Fitting a nanobody to a Bifidobacterium helix-turn-helix protein

The site on this helix-turn-helix domain-containing protein from Bifidobacterium poses a problem of mixed chemistry. Its helices and loops place hydrophobic side chains beside glutamates, serines and exposed backbone. A binder must cover the nonpolar surface without burying polar groups that have no partner. Every structure and binding effect described here is a model prediction, and experiments might show something different.

Target sequence: MSESGNLGAPPEFKLISAAEVAEILSVSQSHLCAMRDMPDGGGLRVTYVGSKRTPRYAMRDVMKFIEQGGTPLKKGVLK

Starting nanobody: QVQLQESGGGLVQAGGSLRLSCAASGNPISTYLMGWYRQAPGKEREFVAAIFTDGWTYYADSVKGRFTISRDNAKNTVYLQMNSLKPEDTAVYYCASIGRGYWGQGTQVTVSS

In silico complex, binder last:
Amino acid sequence: MSESGNLGAPPEFKLISAAEVAEILSVSQSHLCAMRDMPDGGGLRVTYVGSKRTPRYAMRDVMKFIEQGGTPLKKGVLK
Amino acid sequence: QVQLQESGGGLVQAGGSLRLSCAASGNPISTYLMGWYRQAPGKEREFVAAIFTDGWTYYADSVKGRFTISRDNAKNTVYLQMNSLKPEDTAVYYCASIGRGYWGQGTQVTVSS
């Protein structure tokens, strides 16, 4: 049954800029740029748009990043 | 750099209240997105609450209406007021600077039935 198409109501499509995300997370844009170079965006999913590959973020992914506690810690060393 | 130190945990009966404190040293917390997380034995760490630099707050559904996050910039301290505590709230509570990756060592909260 293809109810997944309807049931999976579209994710929030509004994308916000890297500058806006840096302000929300209270980090520098350089810090956010360094995160983009990490595996899985340092825990913050990014979308690249256009021929210039401009980074954009969905607010839902910013909130997930907040909920997970930021960039994941190294496995096997937890306190 | 910032160091975070939680305090205020303890043993409390169900229905009771506790106030946790997270004292920061180093940089002012007024410039940070701050949050509380908790981890019960054998469970994954879960989000509790966040406070943004503009004062906006965000809560996990499981604690809305019972917990309040706040900040005192003059004391460089974040608080978590926990009311109507339930045994399910038993956990080690951690304070964090979410975007910067700084974490405290945790404070134990135990809610007896």
């Amino acid at each position: 049954m293809s109810e997944s198409g309807n049931l999976g109501a579209p994710p929030e499509f509004k994308l916000i800029s890297a500058a806006e995300v840096a302000e929300i997370l209270s980090v520098s844009q350089s810090h956010l740029c360094a995160m983009r170079d990490m595996p899985d965006g340092g825990g913050l999913r990014v979308t690249y748009v256009g021929s210039k590959r401009t980074p954009r973020y969905a607010m839902r992914d910013v909130m997930k990043f907040i909920e997970q506690g930021g960039t994941p810690l190294k496995k096997g060393v937890l306190k | 750099q910032v160091q975070l130190q939680e305090s205020g945990g303890g043993l409390v009966q169900a229905g009771g209240s506790l106030r946790l404190s997270c004292a920061a040293s180093g940089n002012p917390i007024s410039t940070y997105l701050m949050g509380w997380y908790r981890q019960a034995p054998g469970k994954e760490r879960e989000f509790v609450a966040a406070i943004f630099t503009d004062g906006w707050t965000y809560y996990a559904d499981s604690v809305k209406g019972r917990f309040t996050i706040s900040r005192d910039n003059a004391k460089n301290t974040v608080y978590l007021q926990m009311n109507s505590l339930k045994p399910e709230d038993t956990a080690v509570y951690y304070c964090a600077s979410i975007g910067r990756g700084y974490w405290g060592q945790g404070t134990q909260v135990t809610v007896s039935s």

Both chains are numbered sequentially, without an antibody numbering scheme. At the start, the nanobody's Leu33, Phe52 and Ile98 gather around target Ile66. The framework also takes part: Tyr37 and Arg45 hydrogen-bond to the backbone of target Ile66 and Gln68 respectively, Phe47 rests on target Glu67, and Tyr37 and Trp103 cover target Gly69. Each candidate carries edits to the nanobody and is compared with the template, the best design so far.

The first candidate is Tyr32Trp + Leu33Gly + Phe52Tyr. In CDR1, Tyr32 grazes target Ser26 and Leu33 packs against target Leu25 and Ile66, while Phe52 in CDR2 covers target Ile24 and Ile66. The predicted effect is strongly negative, and no reliable complex emerges. Removing the leucine side chain may leave a hydrophobic gap, although the three edits cannot be judged separately.

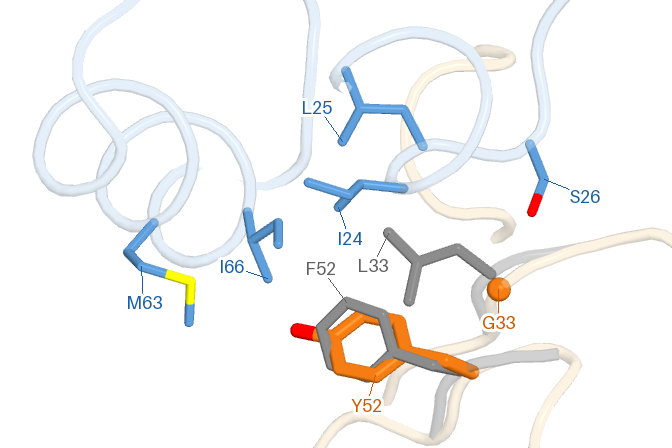
Phe52Tyr and Leu33Gly are overlaid on the template's pose near target Ile24, Leu25 and Ile66, with old side chains gray, new ones orange and target residues blue. Here and below, any dashes link polar atoms that lie close in one sampled model; the discussion ignores those that don't recur across predictions.

Gly99Tyr puts an aromatic ring in CDR3, where glycine makes only glancing contact with target Leu25, Val27, His31 and Phe65. This candidate underperforms badly in silico and has no dependable placement on the target. The ring may be too bulky and rigid for the space, or the loop may favor a shape that glycine adopts more easily.

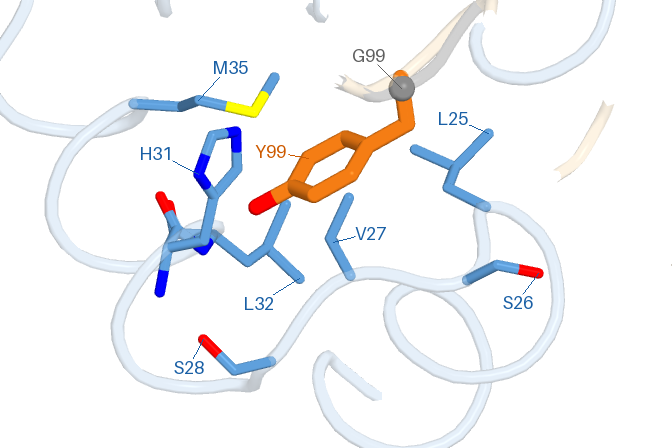
Gly99Tyr is overlaid on the template's pose near target Leu25, Val27 and His31.

Tyr32Arg + Phe52Tyr + Gly99Tyr changes all three loops: the light touch on target Ser26, the ring over target Ile24 and Ile66, and the glycine near target Val27. The candidate is predicted to bind far more weakly, with its position unresolved. Gly99Tyr is damaging alone, so little can be learned about its companions.

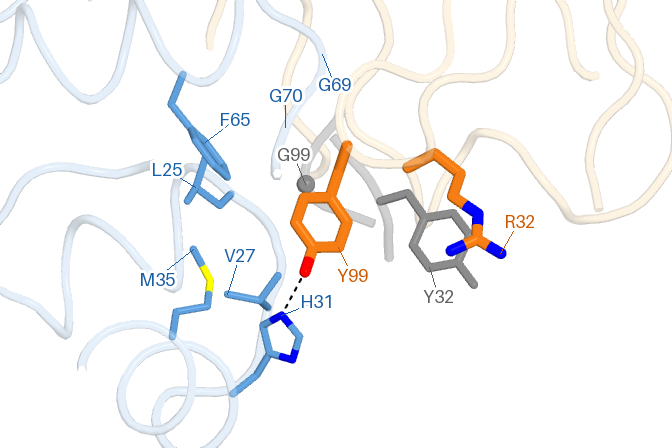
Gly99Tyr and Tyr32Arg are shown with target Leu25, Val27, His31 and Phe65.

Leu33Pro replaces only the leucine that spans target Leu25 and Ile66. The predicted effect is sharply negative, and the model finds no convincing binding arrangement. Proline has less reach and lacks a backbone NH, so it could both lose the packing and distort the strand that supports CDR1.

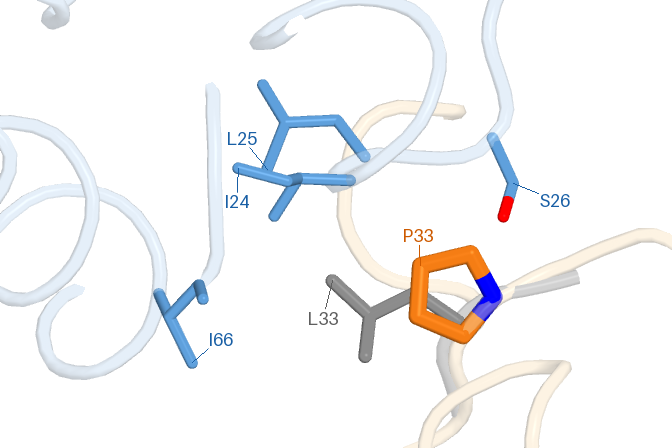
Leu33Pro is overlaid on the template's pose beside target Ile24, Leu25 and Ile66.

Tyr32Met + Phe52Leu + Ile98Leu alters the tyrosine near target Ser26 and two residues that lie against target Ile66. In silico it underperforms by a wide margin, leaving no trustworthy contacts to inspect. All the new side chains are nonpolar, which suggests that shape matters here as well as hydrophobicity.

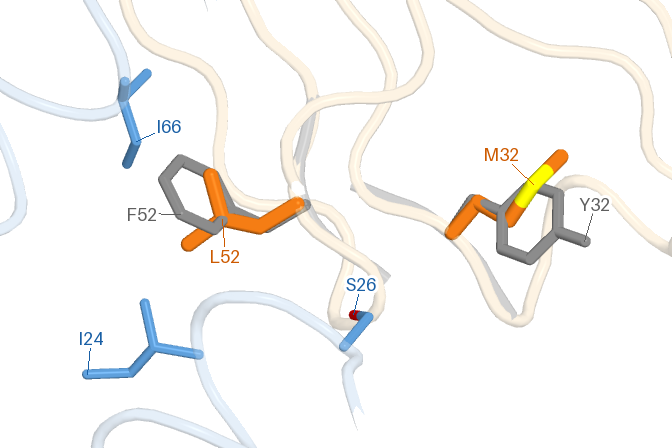
Phe52Leu and Tyr32Met are overlaid on the template's pose with target Ile24, Ser26 and Ile66.

Leu33Met exchanges the branched side chain on target Leu25 and Ile66 for a longer, unbranched one. The candidate is predicted to bind more weakly. Met33 keeps both partners and also reaches target Ile24, and the nanobody's Thr53 gains a hydrogen bond to target Ser26. These contacts do not explain the decline, though methionine may fit less snugly or cost more to hold still.

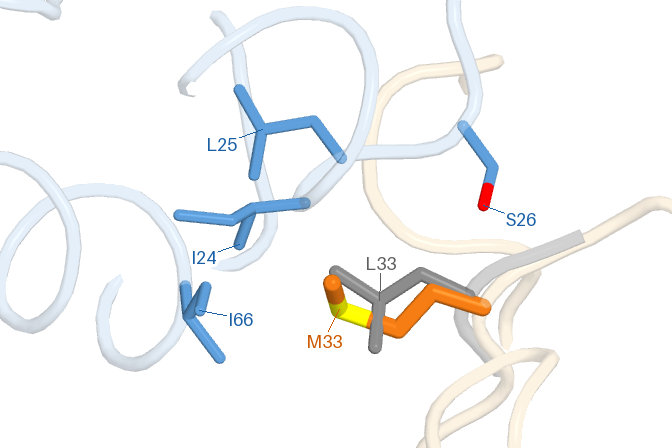
Leu33Met is shown with target Ile24, Leu25, Ser26 and Ile66.

In Thr31Lys + Leu33Trp + Phe52Trp, the threonine being replaced just brushes target Ser26, and the other two residues cover target Ile24, Leu25 and Ile66 between them. The predicted effect is heavily negative, with no well-defined complex. Two indole rings on the same small patch could crowd each other, but the lysine's part is unknown.

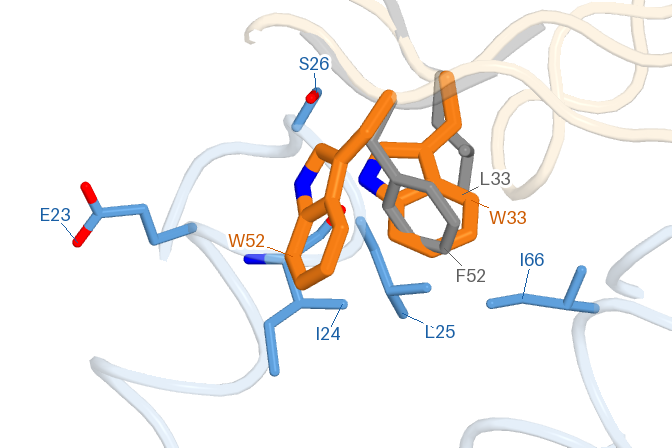
Leu33Trp and Phe52Trp are overlaid on the template's pose near target Ile24, Leu25 and Ile66.

Thr31Tyr + Leu33Val + Gly99Met changes the threonine beside target Ser26, shortens the leucine on target Leu25 and Ile66, and adds a side chain near target Val27 and Phe65. It performs about the same as the template in silico and is not carried forward. Tyr31 still only skims Ser26, and Val33 keeps Leu25 but loses Ile66. Met99 packs against target Leu25, Val27, Met35 and Phe65. Elsewhere on the nanobody, Phe47 picks up target Ile66, and Thr53 packs against and hydrogen-bonds to target Ser26. Gains and losses may cancel. Position 99 can evidently hold a flexible nonpolar chain, at least in this combination.

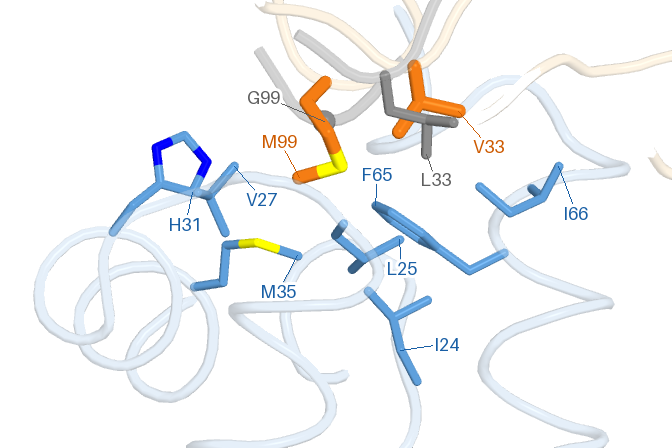
Gly99Met and Leu33Val are shown with target Leu25, Val27, Met35, Phe65 and Ile66.

Leu33Phe + Phe52Ile + Ile98Val reshapes three side chains that converge on target Ile66. Binding is predicted to be much weaker, and the nanobody's placement is uncertain. Moving bulk from positions 52 and 98 to position 33 may spoil the fit around that isoleucine.

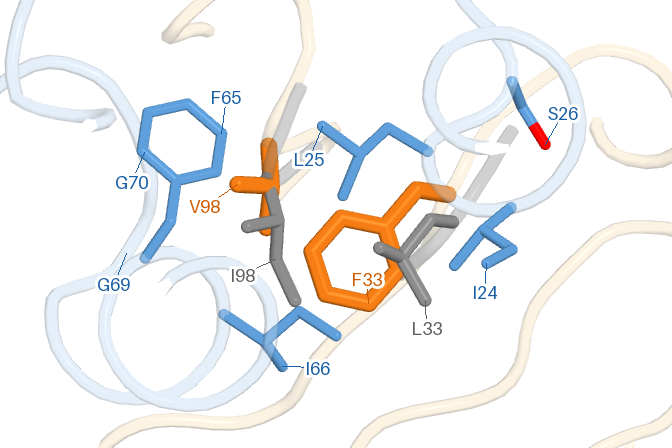
Leu33Phe and Ile98Val are shown with target Leu25, Phe65 and Ile66.

Ile98Met + Gly99Leu + Arg100Val rewrites a stretch of CDR3. Ile98 rests on target Ile66, Gly99 lies near target Val27, and Arg100 hydrogen-bonds to the backbone of target Ser26. The candidate severely underperforms in silico and yields no credible complex. Three consecutive edits could change the loop's shape, and none can be singled out.

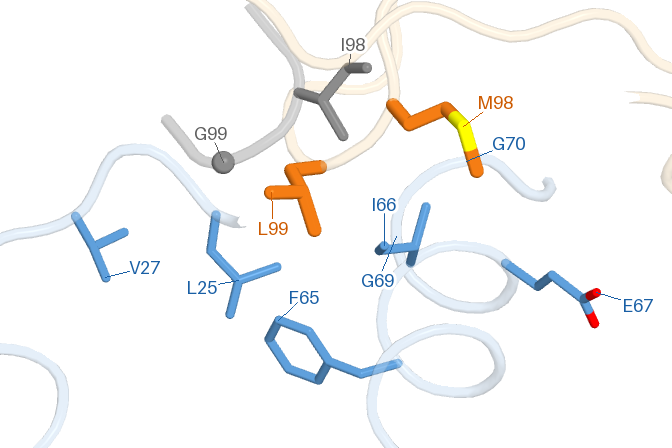
Ile98Met and Gly99Leu are shown with target Leu25, Val27, Phe65 and Ile66.

Thr31Arg + Tyr58Phe + Ile98Leu involves the threonine near target Ser26, the isoleucine on target Ile66, and a CDR2 tyrosine that packs against target Met63 and Glu67 while hydrogen-bonding to the latter. The predicted effect is very negative, with no settled binding mode. Phenylalanine lacks the hydroxyl that can partner a glutamate, which is one plausible cause. Ile98Leu, present in an earlier poor candidate too, is another.

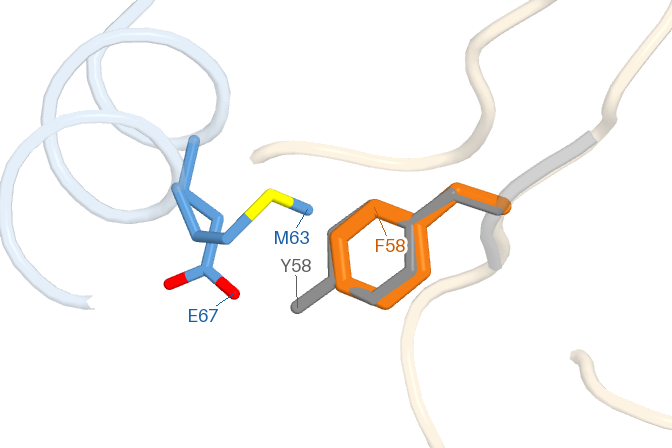
Tyr58Phe is overlaid on the template's pose beside target Met63 and Glu67.

Leu33Phe now appears alone, replacing the leucine against target Leu25 and Ile66. It is predicted to bind far more weakly, and the model cannot place it with assurance. This edit could by itself account for the earlier combination that contained it. Taken with proline and methionine, it suggests a space that suits leucine's size and branching.

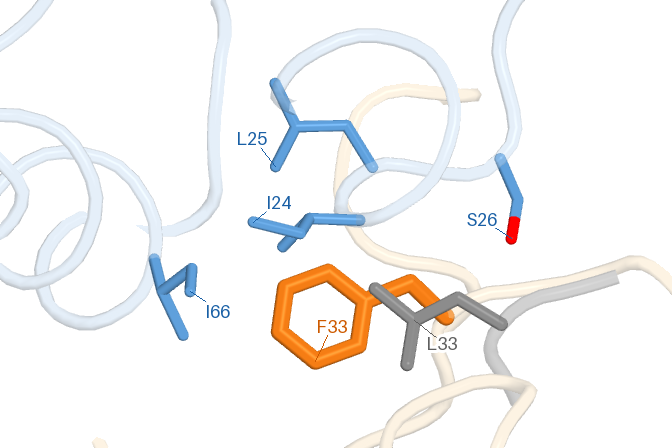
Leu33Phe is shown with target Ile24, Leu25, Ser26 and Ile66.

Leu33Ser + Gly99His + Arg100Trp replaces that same leucine, the glycine near target His31, and the arginine bonded to the backbone of target Ser26. The candidate underperforms greatly in silico, and no clear interface forms. Serine is a small, polar substitute on a nonpolar patch, though either new ring in CDR3 might also interfere.

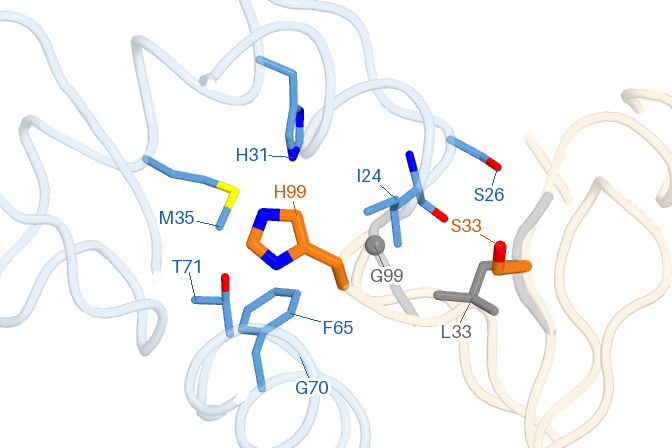
Gly99His and Leu33Ser are overlaid on the template's pose with target Ile24, Ser26, His31 and Phe65.

Arg100Ile removes a positive charge from CDR3, along with the side chain that reaches the backbone of target Ser26. The predicted effect is positive, and this candidate becomes the template. The hydrogen bond is gone, and Ile100 makes only light contact with target Val27 and His31, so new packing hardly explains the gain. Arginine may cost more to desolvate and immobilize than its bond repays. In this template, the nanobody's Gly99 backbone hydrogen-bonds to target His31, and Thr53 to target Ser26.

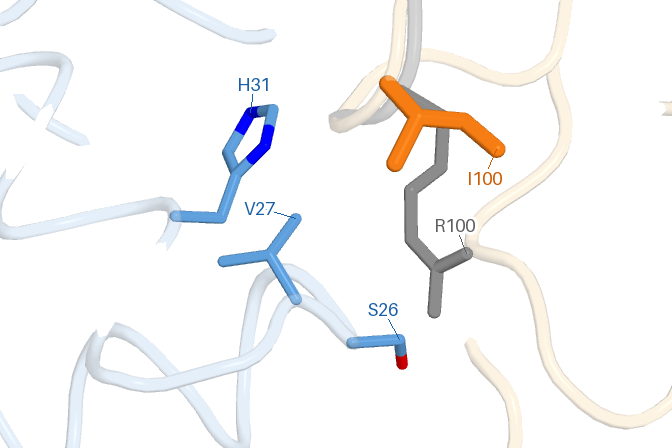
Arg100Ile is shown with target Ser26, Val27 and His31.

Gly99Asn adds a polar side chain to the residue whose backbone now bonds to target His31. The candidate is predicted to bind more weakly than the template. Asn99 instead packs against target Ser26 and hydrogen-bonds to its backbone, the nanobody shifts, and its Arg45 loses the bond to the backbone of target Gln68. An amide may prefer a polar partner to the nonpolar surface that methionine reached, pulling the interface out of register.

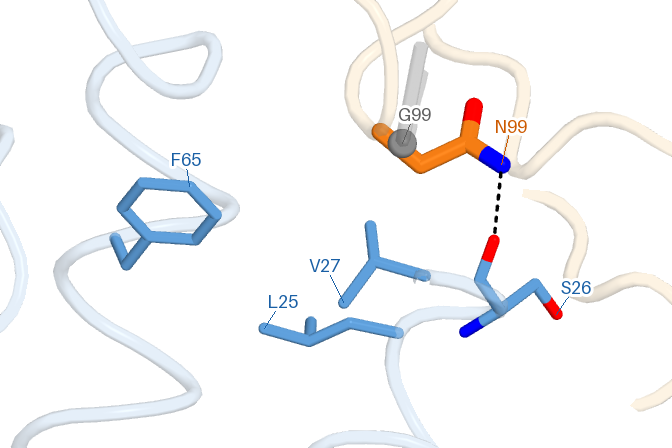
Gly99Asn is shown with target Leu25, Ser26, Val27 and Phe65.

Asp54Asn neutralizes a CDR2 residue that has no persistent contact with the target. The predicted effect is essentially neutral, and the template stays. Asn54 finds no lasting partner either, so this charge probably matters little to the interface.

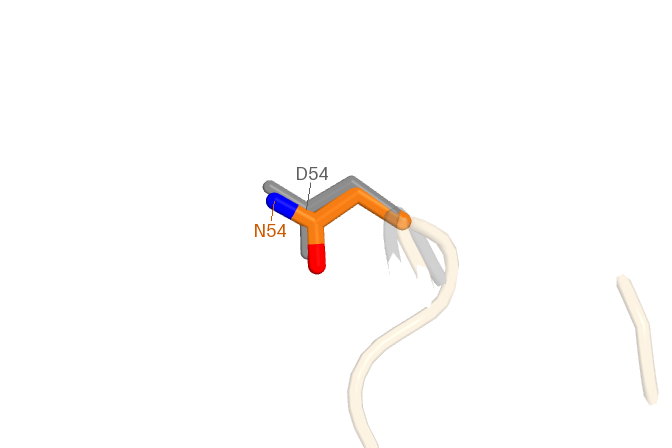
Asp54Asn is shown with no target residue close enough to draw.

Thr31Asn + Thr53Arg + Ile100Tyr changes the threonine that grazes target Ser26, the threonine that hydrogen-bonds to it, and the isoleucine lightly touching target Val27 and His31. It outperforms the template in silico and replaces it. Asn31 remains at the fringe of Ser26, while Arg53 trades the hydrogen bond for a salt bridge with target Glu23. Tyr100 packs against Val27 and His31 and hydrogen-bonds to the backbone of target Ser28. Both the charge pair and a ring with a polar tip suit their surroundings, but their separate contributions are unknown.

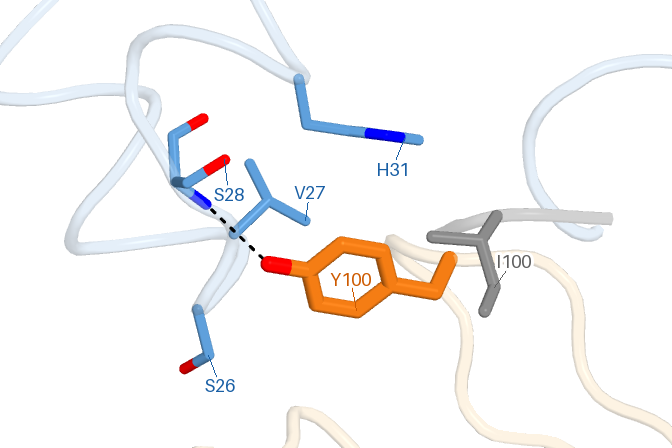
Ile100Tyr is shown with target Ser26, Val27, Ser28 and His31.

This candidate is the best design overall and is predicted to bind far more tightly than the starting nanobody, with a confidently modelled interface. Its net changes are Thr31Asn + Thr53Arg + Arg100Tyr, with position 100 passing through isoleucine on the way.

Final nanobody: QVQLQESGGGLVQAGGSLRLSCAASGNPISNYLMGWYRQAPGKEREFVAAIFRDGWTYYADSVKGRFTISRDNAKNTVYLQMNSLKPEDTAVYYCASIGYGYWGQGTQVTVSS

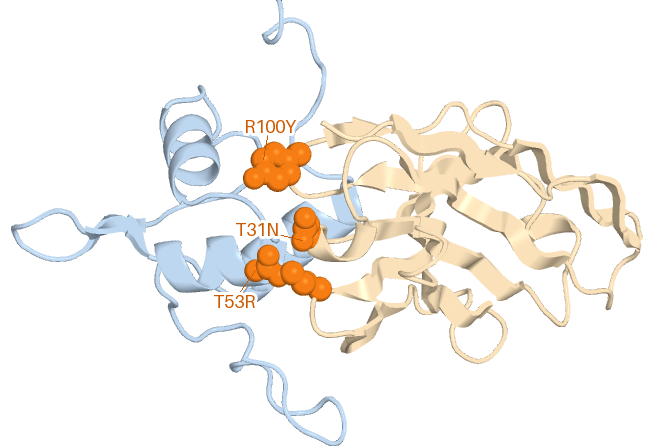
The final complex shows the target in pale blue and the nanobody in pale orange, with side chains that differ from the start as orange spheres.

The predictions favor a binder that keeps a closely fitted nonpolar center over target Ile24, Leu25 and Ile66. Leucine is the preferred residue at nanobody position 33, where proline, phenylalanine and methionine each do worse alone. Phe52 and Ile98 complete this center, although the case for keeping them rests on combined edits. Around it, the nanobody's Tyr58 supplies a ring for target Met63 and a hydrogen bond for Glu67, while framework Tyr37, Phe47 and Trp103 cover the target from Ile66 to Gly69.

At the rim, the favored design pairs a positive side chain at position 53 with target Glu23. Position 100 does better with isoleucine than arginine, and the best combination places tyrosine there, against target Val27 and His31 and within reach of the Ser28 backbone. Glycine remains the safest choice at 99, with methionine tolerated in one combination. The predictions argue against tyrosine or asparagine at 99, against remodelling the center around target Ile66, and against assuming that an added contact is an improvement.